Client: The target is a polymerase nucleotidyl transferase domain-containing protein from Planctomycetia, possibly just one domain: MLPQFDENGYLPPGIHRCEVDEIVKRFGTGSPEREVETQELLDFIEWARRAGIRRLVINGSFATGKAAPNDVDIVVLPGADYPRGENACTEEESRWPFLQIVVAVDDDDLQTWALEDFGTDRTQLKKGVVEVSL

The starting nanobody is: QVKLEESGGGLVQAGGSLRLSCAASGSLSGIFNMGWFRQAPGKEREFVADIYSSRGTTYYADSVKGRFTIYRDNYKNTVYLQMNSLKPEDTAVYYCNAFDFWRNEDYWGQGTQVTVSS

Here is the predicted structure of the unmutated complex.
């Protein structure tokens, strides 16, 4: 279960793991932007599970109390045994125009994207991010 | 579609150096990593080195660690393999490879011959 937002509308610093249903409850309502973004996010999560993505982290203003974020920042980690070749899943990046997706190379790279690049705001305050259980 | 053009191969004496280049063109937005493989006559193609688009992380086969360096020039969409302290065992056709993450597809260059004489 995700913790409560602090006085700035942030989760406590760190990566908070949760199920997709909790993402929908906490972040999927409150504005038309969040509703549209959440539908794209759910579609992407479904693709990520089929494709064999190992980790998926949601960050940026979507993972805060902000009423109308402009997009969803996502970092994915395919992992060492990500399926390759003829029968692997394929897609076009343009399928999800509201998602800003980064592909990390390893766990350290994922940690850096999640906690250093997206885990602080422009005033350098630390904030939490969310990892979806895949 | 991604096109890879290799250059820089040739004949060199043992202990010498060569620099291979791989220029990429086409639809590059989905390229996750680029790298080099090599194939000696009668052998399977083997991994040499690669470099990832995100932060430039690199990996090397044990047989070339400390002697080969992979790096890129993002302005030119070109990946280089600096090969130092070359040995006769490094003799092979060297192939550039790129992996498109979204299309889940590997692309290969035509290969460039590297011959190391004793």

Where do they meet?

Consultant: The site combines a hydrophobic patch, including target F44, W47, P78, Y82, W96, I101, V103 and V105, with a helix bearing D109, W113 and D117. Numbering is sequential along each chain, not by an antibody scheme. All structures and outcomes here are model predictions, untested by experiment.

Client: The starting design is our baseline. What does S54G do in the binder's CDR2?

Consultant: Predicted affinity falls. Serine only grazes target V103, D109 and W113, and glycine keeps just the brush with W113. Such light contacts explain little; added loop flexibility may be the cost.

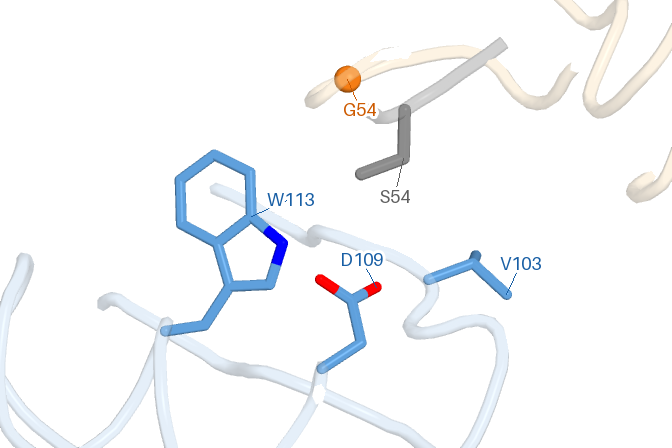
S54G beside target V103, D109 and W113, with the old side chain gray, the new one orange and target residues blue. Throughout, dashed lines are the polar contacts of just the one model drawn; only those that persist from model to model count as bonds in the text.

Client: And N104Q, in CDR3?

Consultant: This candidate is far less likely to bind, by the model. Asparagine hydrogen-bonds to the target backbone at P83 and G85 and rests against R84 and A88. Glutamine yields no reliable placement, perhaps because its extra methylene overshoots those partners.

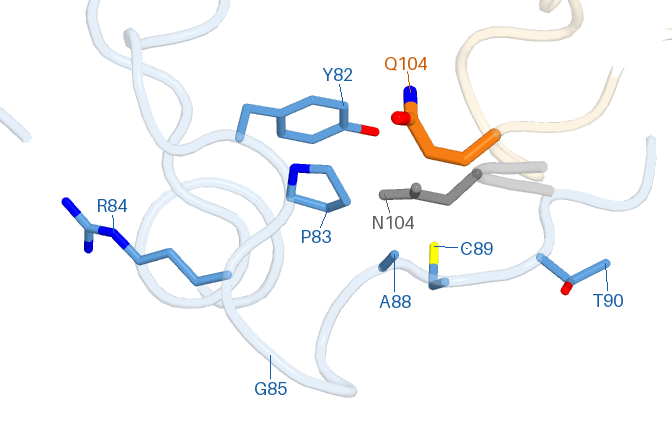
N104Q beside target Y82, P83, R84, G85, A88, C89 and T90.

Client: What about R55K, in CDR2?

Consultant: Predicted affinity drops sharply. Arginine forms salt bridges with target D109 and D117 while lying against W113. Lysine leaves the complex uncertain, suggesting that charge alone cannot replace the broad, flat guanidinium group.

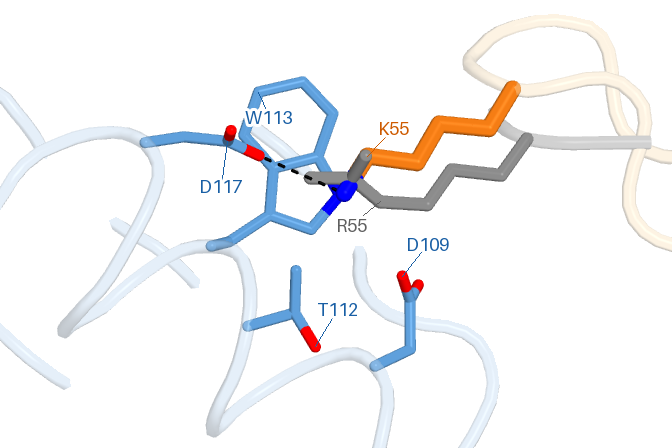
R55K beside target D109, T112, W113 and D117.

Client: How does F101V fare in CDR3?

Consultant: It is expected to reduce affinity greatly. The ring nestles among target W47, P78, Y82 and V103. Valine gives no dependable binding mode and is probably too short for that pocket.

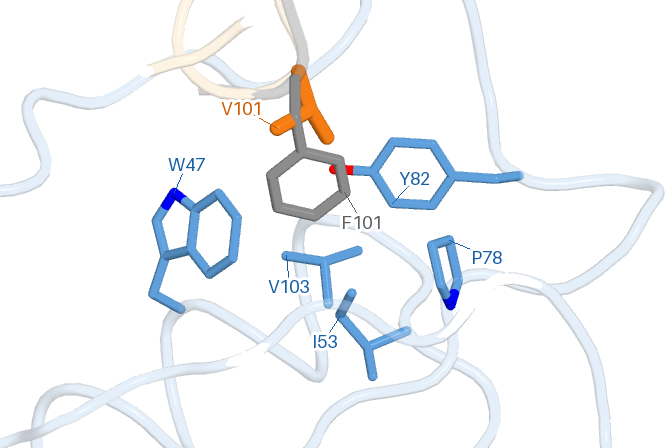
F101V, laid onto the baseline pose, with target W47, I53, P78, Y82 and V103.

Client: And Y52L, in CDR2?

Consultant: The predicted effect is strongly negative. Tyrosine lies against target V105, while leucine produces no convincing complex. That contact hardly explains so large a loss, though the ring may also brace its own loop.

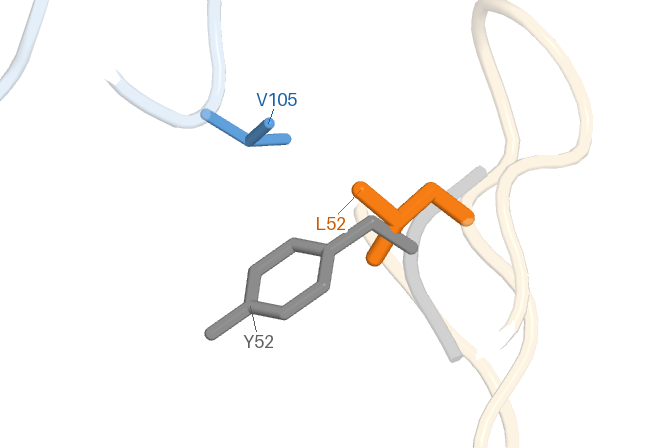
Y52L beside target V105.

Client: What if R55N, W102F and N104P come together?

Consultant: Predicted affinity is about the same, and the baseline stays. Binder N55 touches target D109 without the salt bridges. F102 keeps most of tryptophan's hydrophobic neighbors but loses its backbone bond to target E91, and P104 meets target T90.

The nanobody shifts: its S29 and G30 hydrogen-bond to target I101's backbone and its S54 to D109, while its Y59 releases target D106. These new bonds may offset the losses.

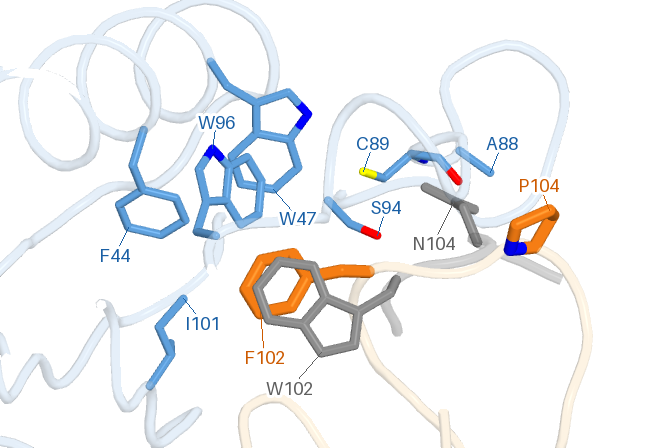
W102F and N104P with target F44, W47, A88, C89, S94, W96 and I101.

Client: What about D106Y, in the binder's CDR3?

Consultant: Predicted affinity is lower. Aspartate pairs with target R84, whereas tyrosine finds no lasting partner. Nearby contacts rearrange too, with binder F99 leaving R84, so the charge pair may help anchor this loop.

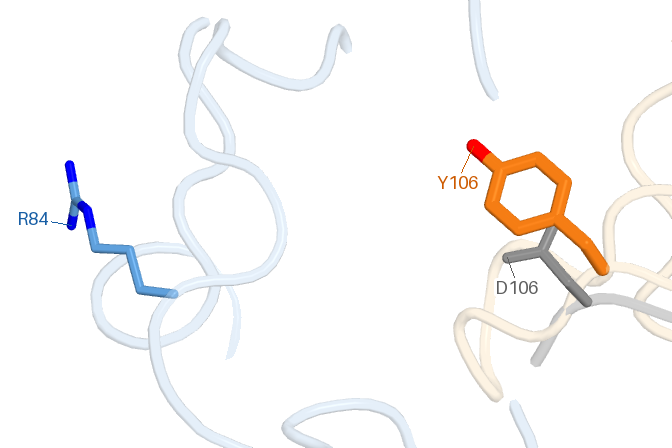
Binder D106Y beside target R84.

Client: And F32Y, in CDR1?

Consultant: The predicted effect is neutral, so the baseline keeps F32. Both rings contact target V103 and V105. Tyrosine adds a hydrogen bond to target A104's backbone, which may merely repay the cost of taking its hydroxyl out of water.

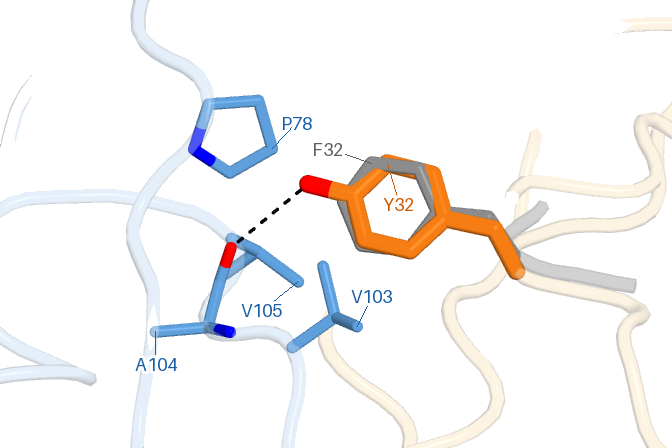
F32Y beside target P78, V103, A104 and V105.

Client: What does R55S do?

Consultant: Predicted affinity falls steeply, with no trustworthy pose. Serine lacks the charge and reach to bridge target D109 and D117, and presumably nothing compensates here, unlike in the shifted candidate containing R55N.

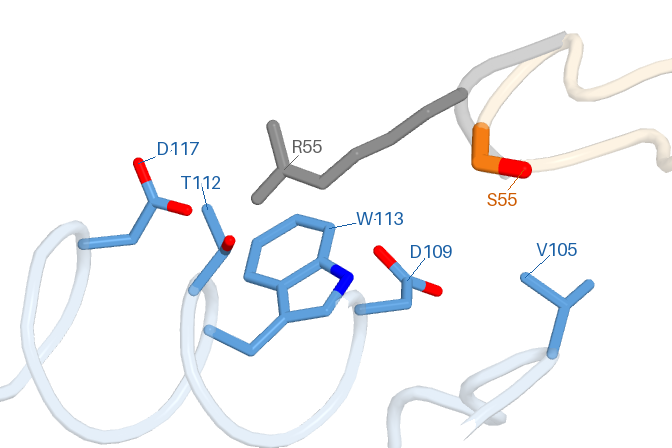
R55S, laid onto the baseline pose, with target V105, D109, T112, W113 and D117.

Client: How about F32L, S54H and F99M?

Consultant: The combination is much less likely to bind, by the model, and its placement is unresolved. It removes rings that contact target V103, V105 and R84, and adds bulk near W113. Any of these could be responsible.

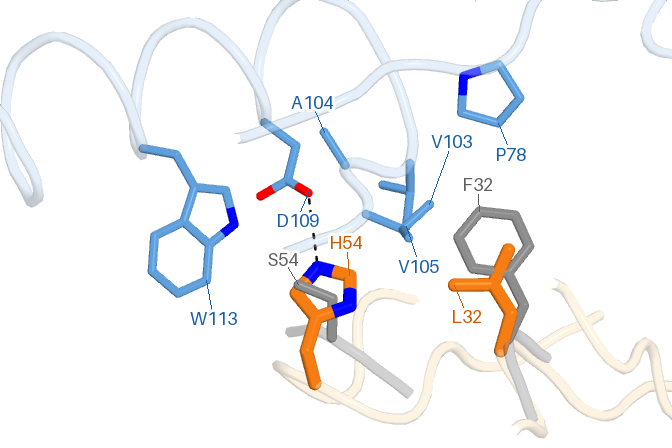
F32L and S54H with target P78, V103, A104, V105, D109 and W113.

Client: And F32W, R103S and N104T?

Consultant: Predicted affinity rises, making this the new baseline. Binder W32 retains target V103 and V105, reaches P78 and hydrogen-bonds to V103's backbone. Binder S103, like the arginine, only skims the target around E91. Binder T104 trades asparagine's hydrogen bonds for packing against target Y82 and P83.

Binder S54 also gains a hydrogen bond to target D109, and binder F101 a backbone bond to Y82. A closer fit plausibly helps, but no single mutation can take the credit.

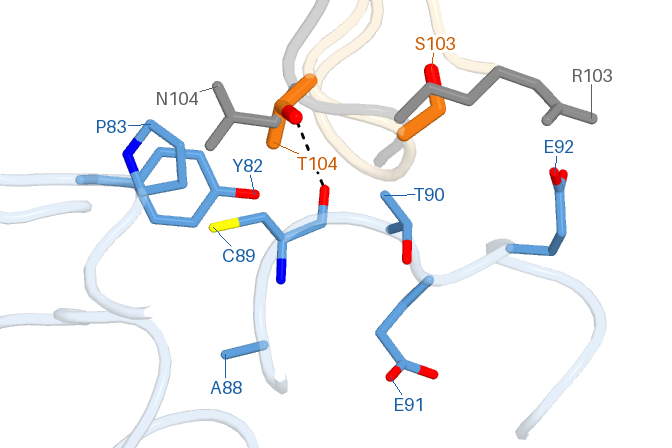
N104T and R103S with target Y82, P83, A88, C89, T90, E91 and E92.

Client: From there, what do S54L, R55A and T104S do?

Consultant: They are expected to reduce affinity severely, and no clear complex emerges. Leucine cannot make serine's hydrogen bonds to target D109 and W113, alanine cannot form salt bridges, and serine lacks threonine's methyl for packing near target Y82 and P83. Their separate costs are unknown.

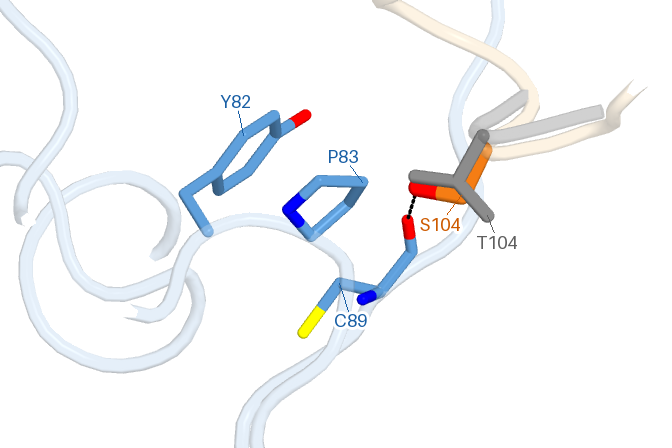
T104S beside target Y82, P83 and C89.

Client: What about G30L, in CDR1?

Consultant: The predicted effect is negative. Glycine has no stable target contact, while leucine leans on target E91. Binder W102 loses its backbone bond to E91, and both it and binder S103 bond to target C89 instead. The added bulk may push these loops into a poorer alignment.

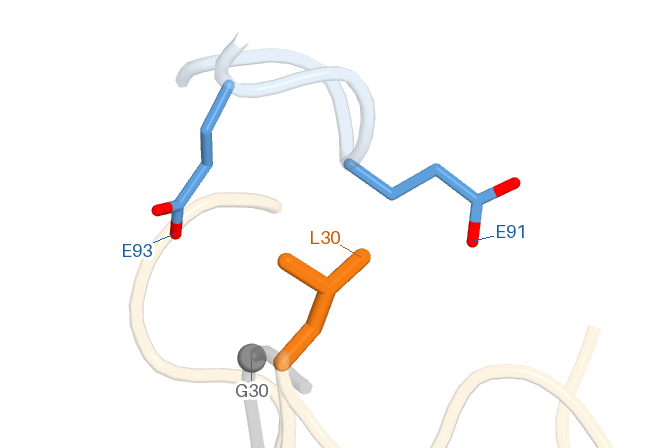
G30L beside target E91 and E93.

Client: And S29R, S54Y and F101D?

Consultant: Predicted affinity is far lower, with no credible pose. Binder S29 only brushes target E93, but S54 supplies hydrogen bonds and F101 fills a hydrophobic pocket. Burying aspartate there is a likely penalty, though the other mutations may contribute.

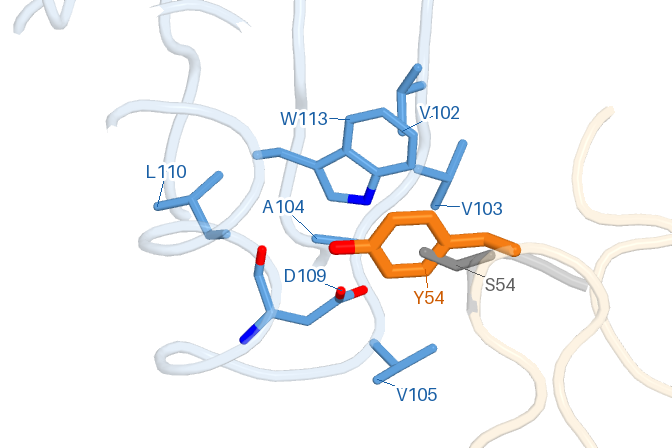
S54Y, laid onto the baseline pose, with target V102, V103, A104, V105, D109, L110 and W113.

Client: What does T57I do in CDR2?

Consultant: It is expected to enhance affinity, and it joins the baseline. Threonine touches target V105; isoleucine keeps that contact and extends to D109. Replacing the hydroxyl with a larger nonpolar group probably covers this surface better.

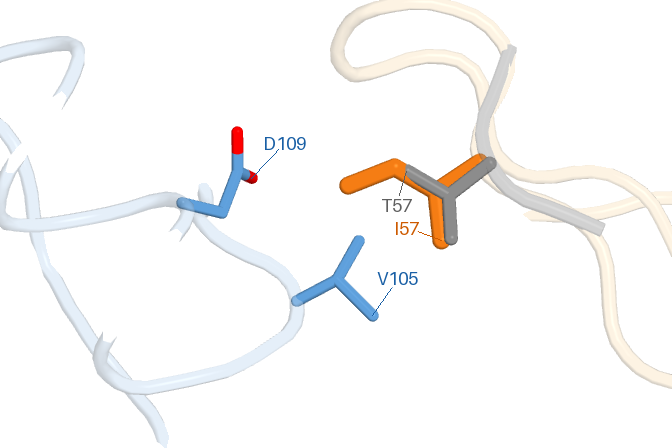
T57I beside target V105 and D109.

Client: And F101I?

Consultant: Predicted affinity is essentially unchanged, so F101 stays. Isoleucine retains target Y82 and V103 and the backbone bond to Y82, but loses I53 and P78. New neighboring contacts with target A104 and R84 may compensate. Valine's earlier loss could reflect its smaller size, though that baseline differs.

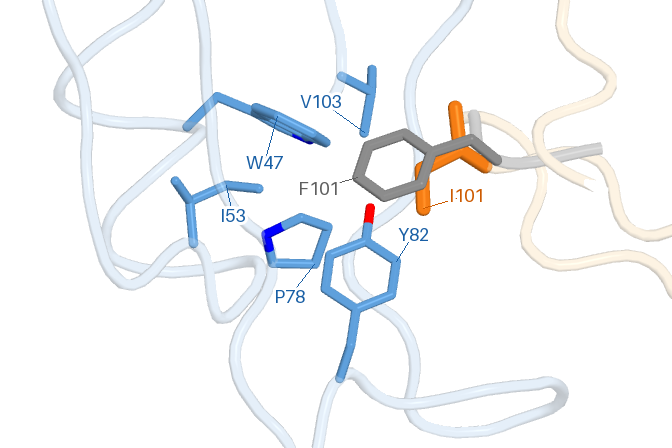
Binder F101I with target W47, I53, P78, Y82 and V103.

Client: How about I57T, F101L and S103Q?

Consultant: The model makes this candidate far less likely to bind and cannot place it reliably. It undoes the favorable isoleucine near target V105, removes the ring beside Y82 and lengthens a side chain with no regular target partner. The reversal probably contributes, but the shares are unclear.

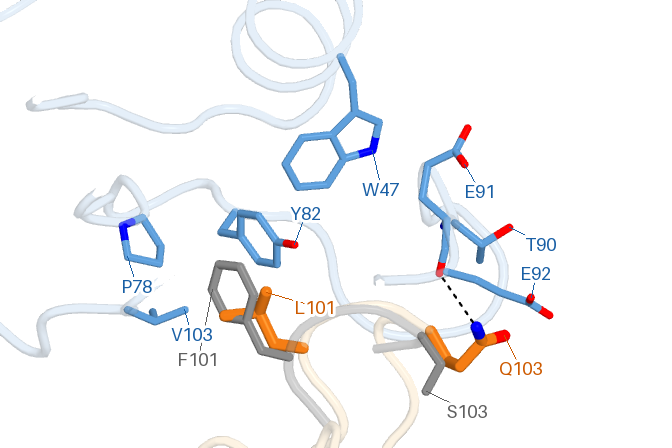
F101L and S103Q with target W47, P78, Y82, T90, E91, E92 and V103.

Client: And G30Q, S54H and F101L?

Consultant: Predicted affinity falls heavily, and the pose is undetermined. Glutamine adds bulk near target E93, histidine may disrupt serine's bonds to D109 and W113, and leucine reshapes the pocket packing. S54H and F101L each recur in large losses, but neither appears alone.

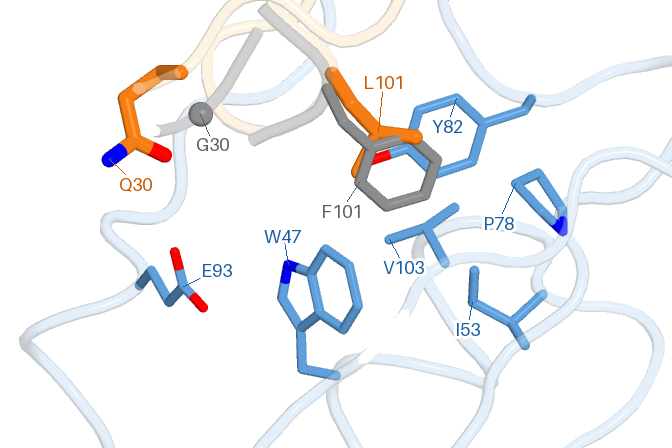
F101L and G30Q with target W47, I53, P78, Y82, E93 and V103.

Client: Which design is best overall?

Consultant: The one carrying F32W, T57I, R103S and N104T. Its predicted affinity is far higher than at the start, and its interface is modelled with confidence.

Its sequence is: QVKLEESGGGLVQAGGSLRLSCAASGSLSGIWNMGWFRQAPGKEREFVADIYSSRGITYYADSVKGRFTIYRDNYKNTVYLQMNSLKPEDTAVYYCNAFDFWSTEDYWGQGTQVTVSS

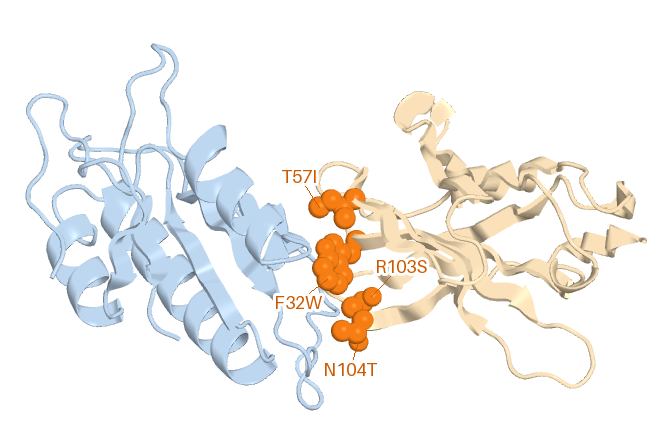
The whole final complex, with the target pale blue, the binder pale orange and side chains differing from the start as orange spheres.

Client: So what does this target want from a binder?

Consultant: The predictions favor large hydrophobic side chains across the patch. Binder W32 covers target P78 and V103, binder F101 sits against I53, P78, Y82 and V103, and binder W102 meets F44, W47, W96 and I101. Binder Y52, I57 and Y59 surround target V105, with Y59 also hydrogen-bonding to target D106.

Along the helix, they favor polar partners: binder R55 bridging target D109 and D117, and a small S54 hydrogen-bonding to D109 and W113. Compact binder T104 suits target Y82 and P83, although its support comes from a combination.

Isoleucine is tolerated at binder 101, as is tyrosine at 32 in the starting design. The predictions argue against valine at binder 101, leucine at 30 or 52, glycine at 54, glutamine at 104, tyrosine at 106, and trading R55 for lysine or serine.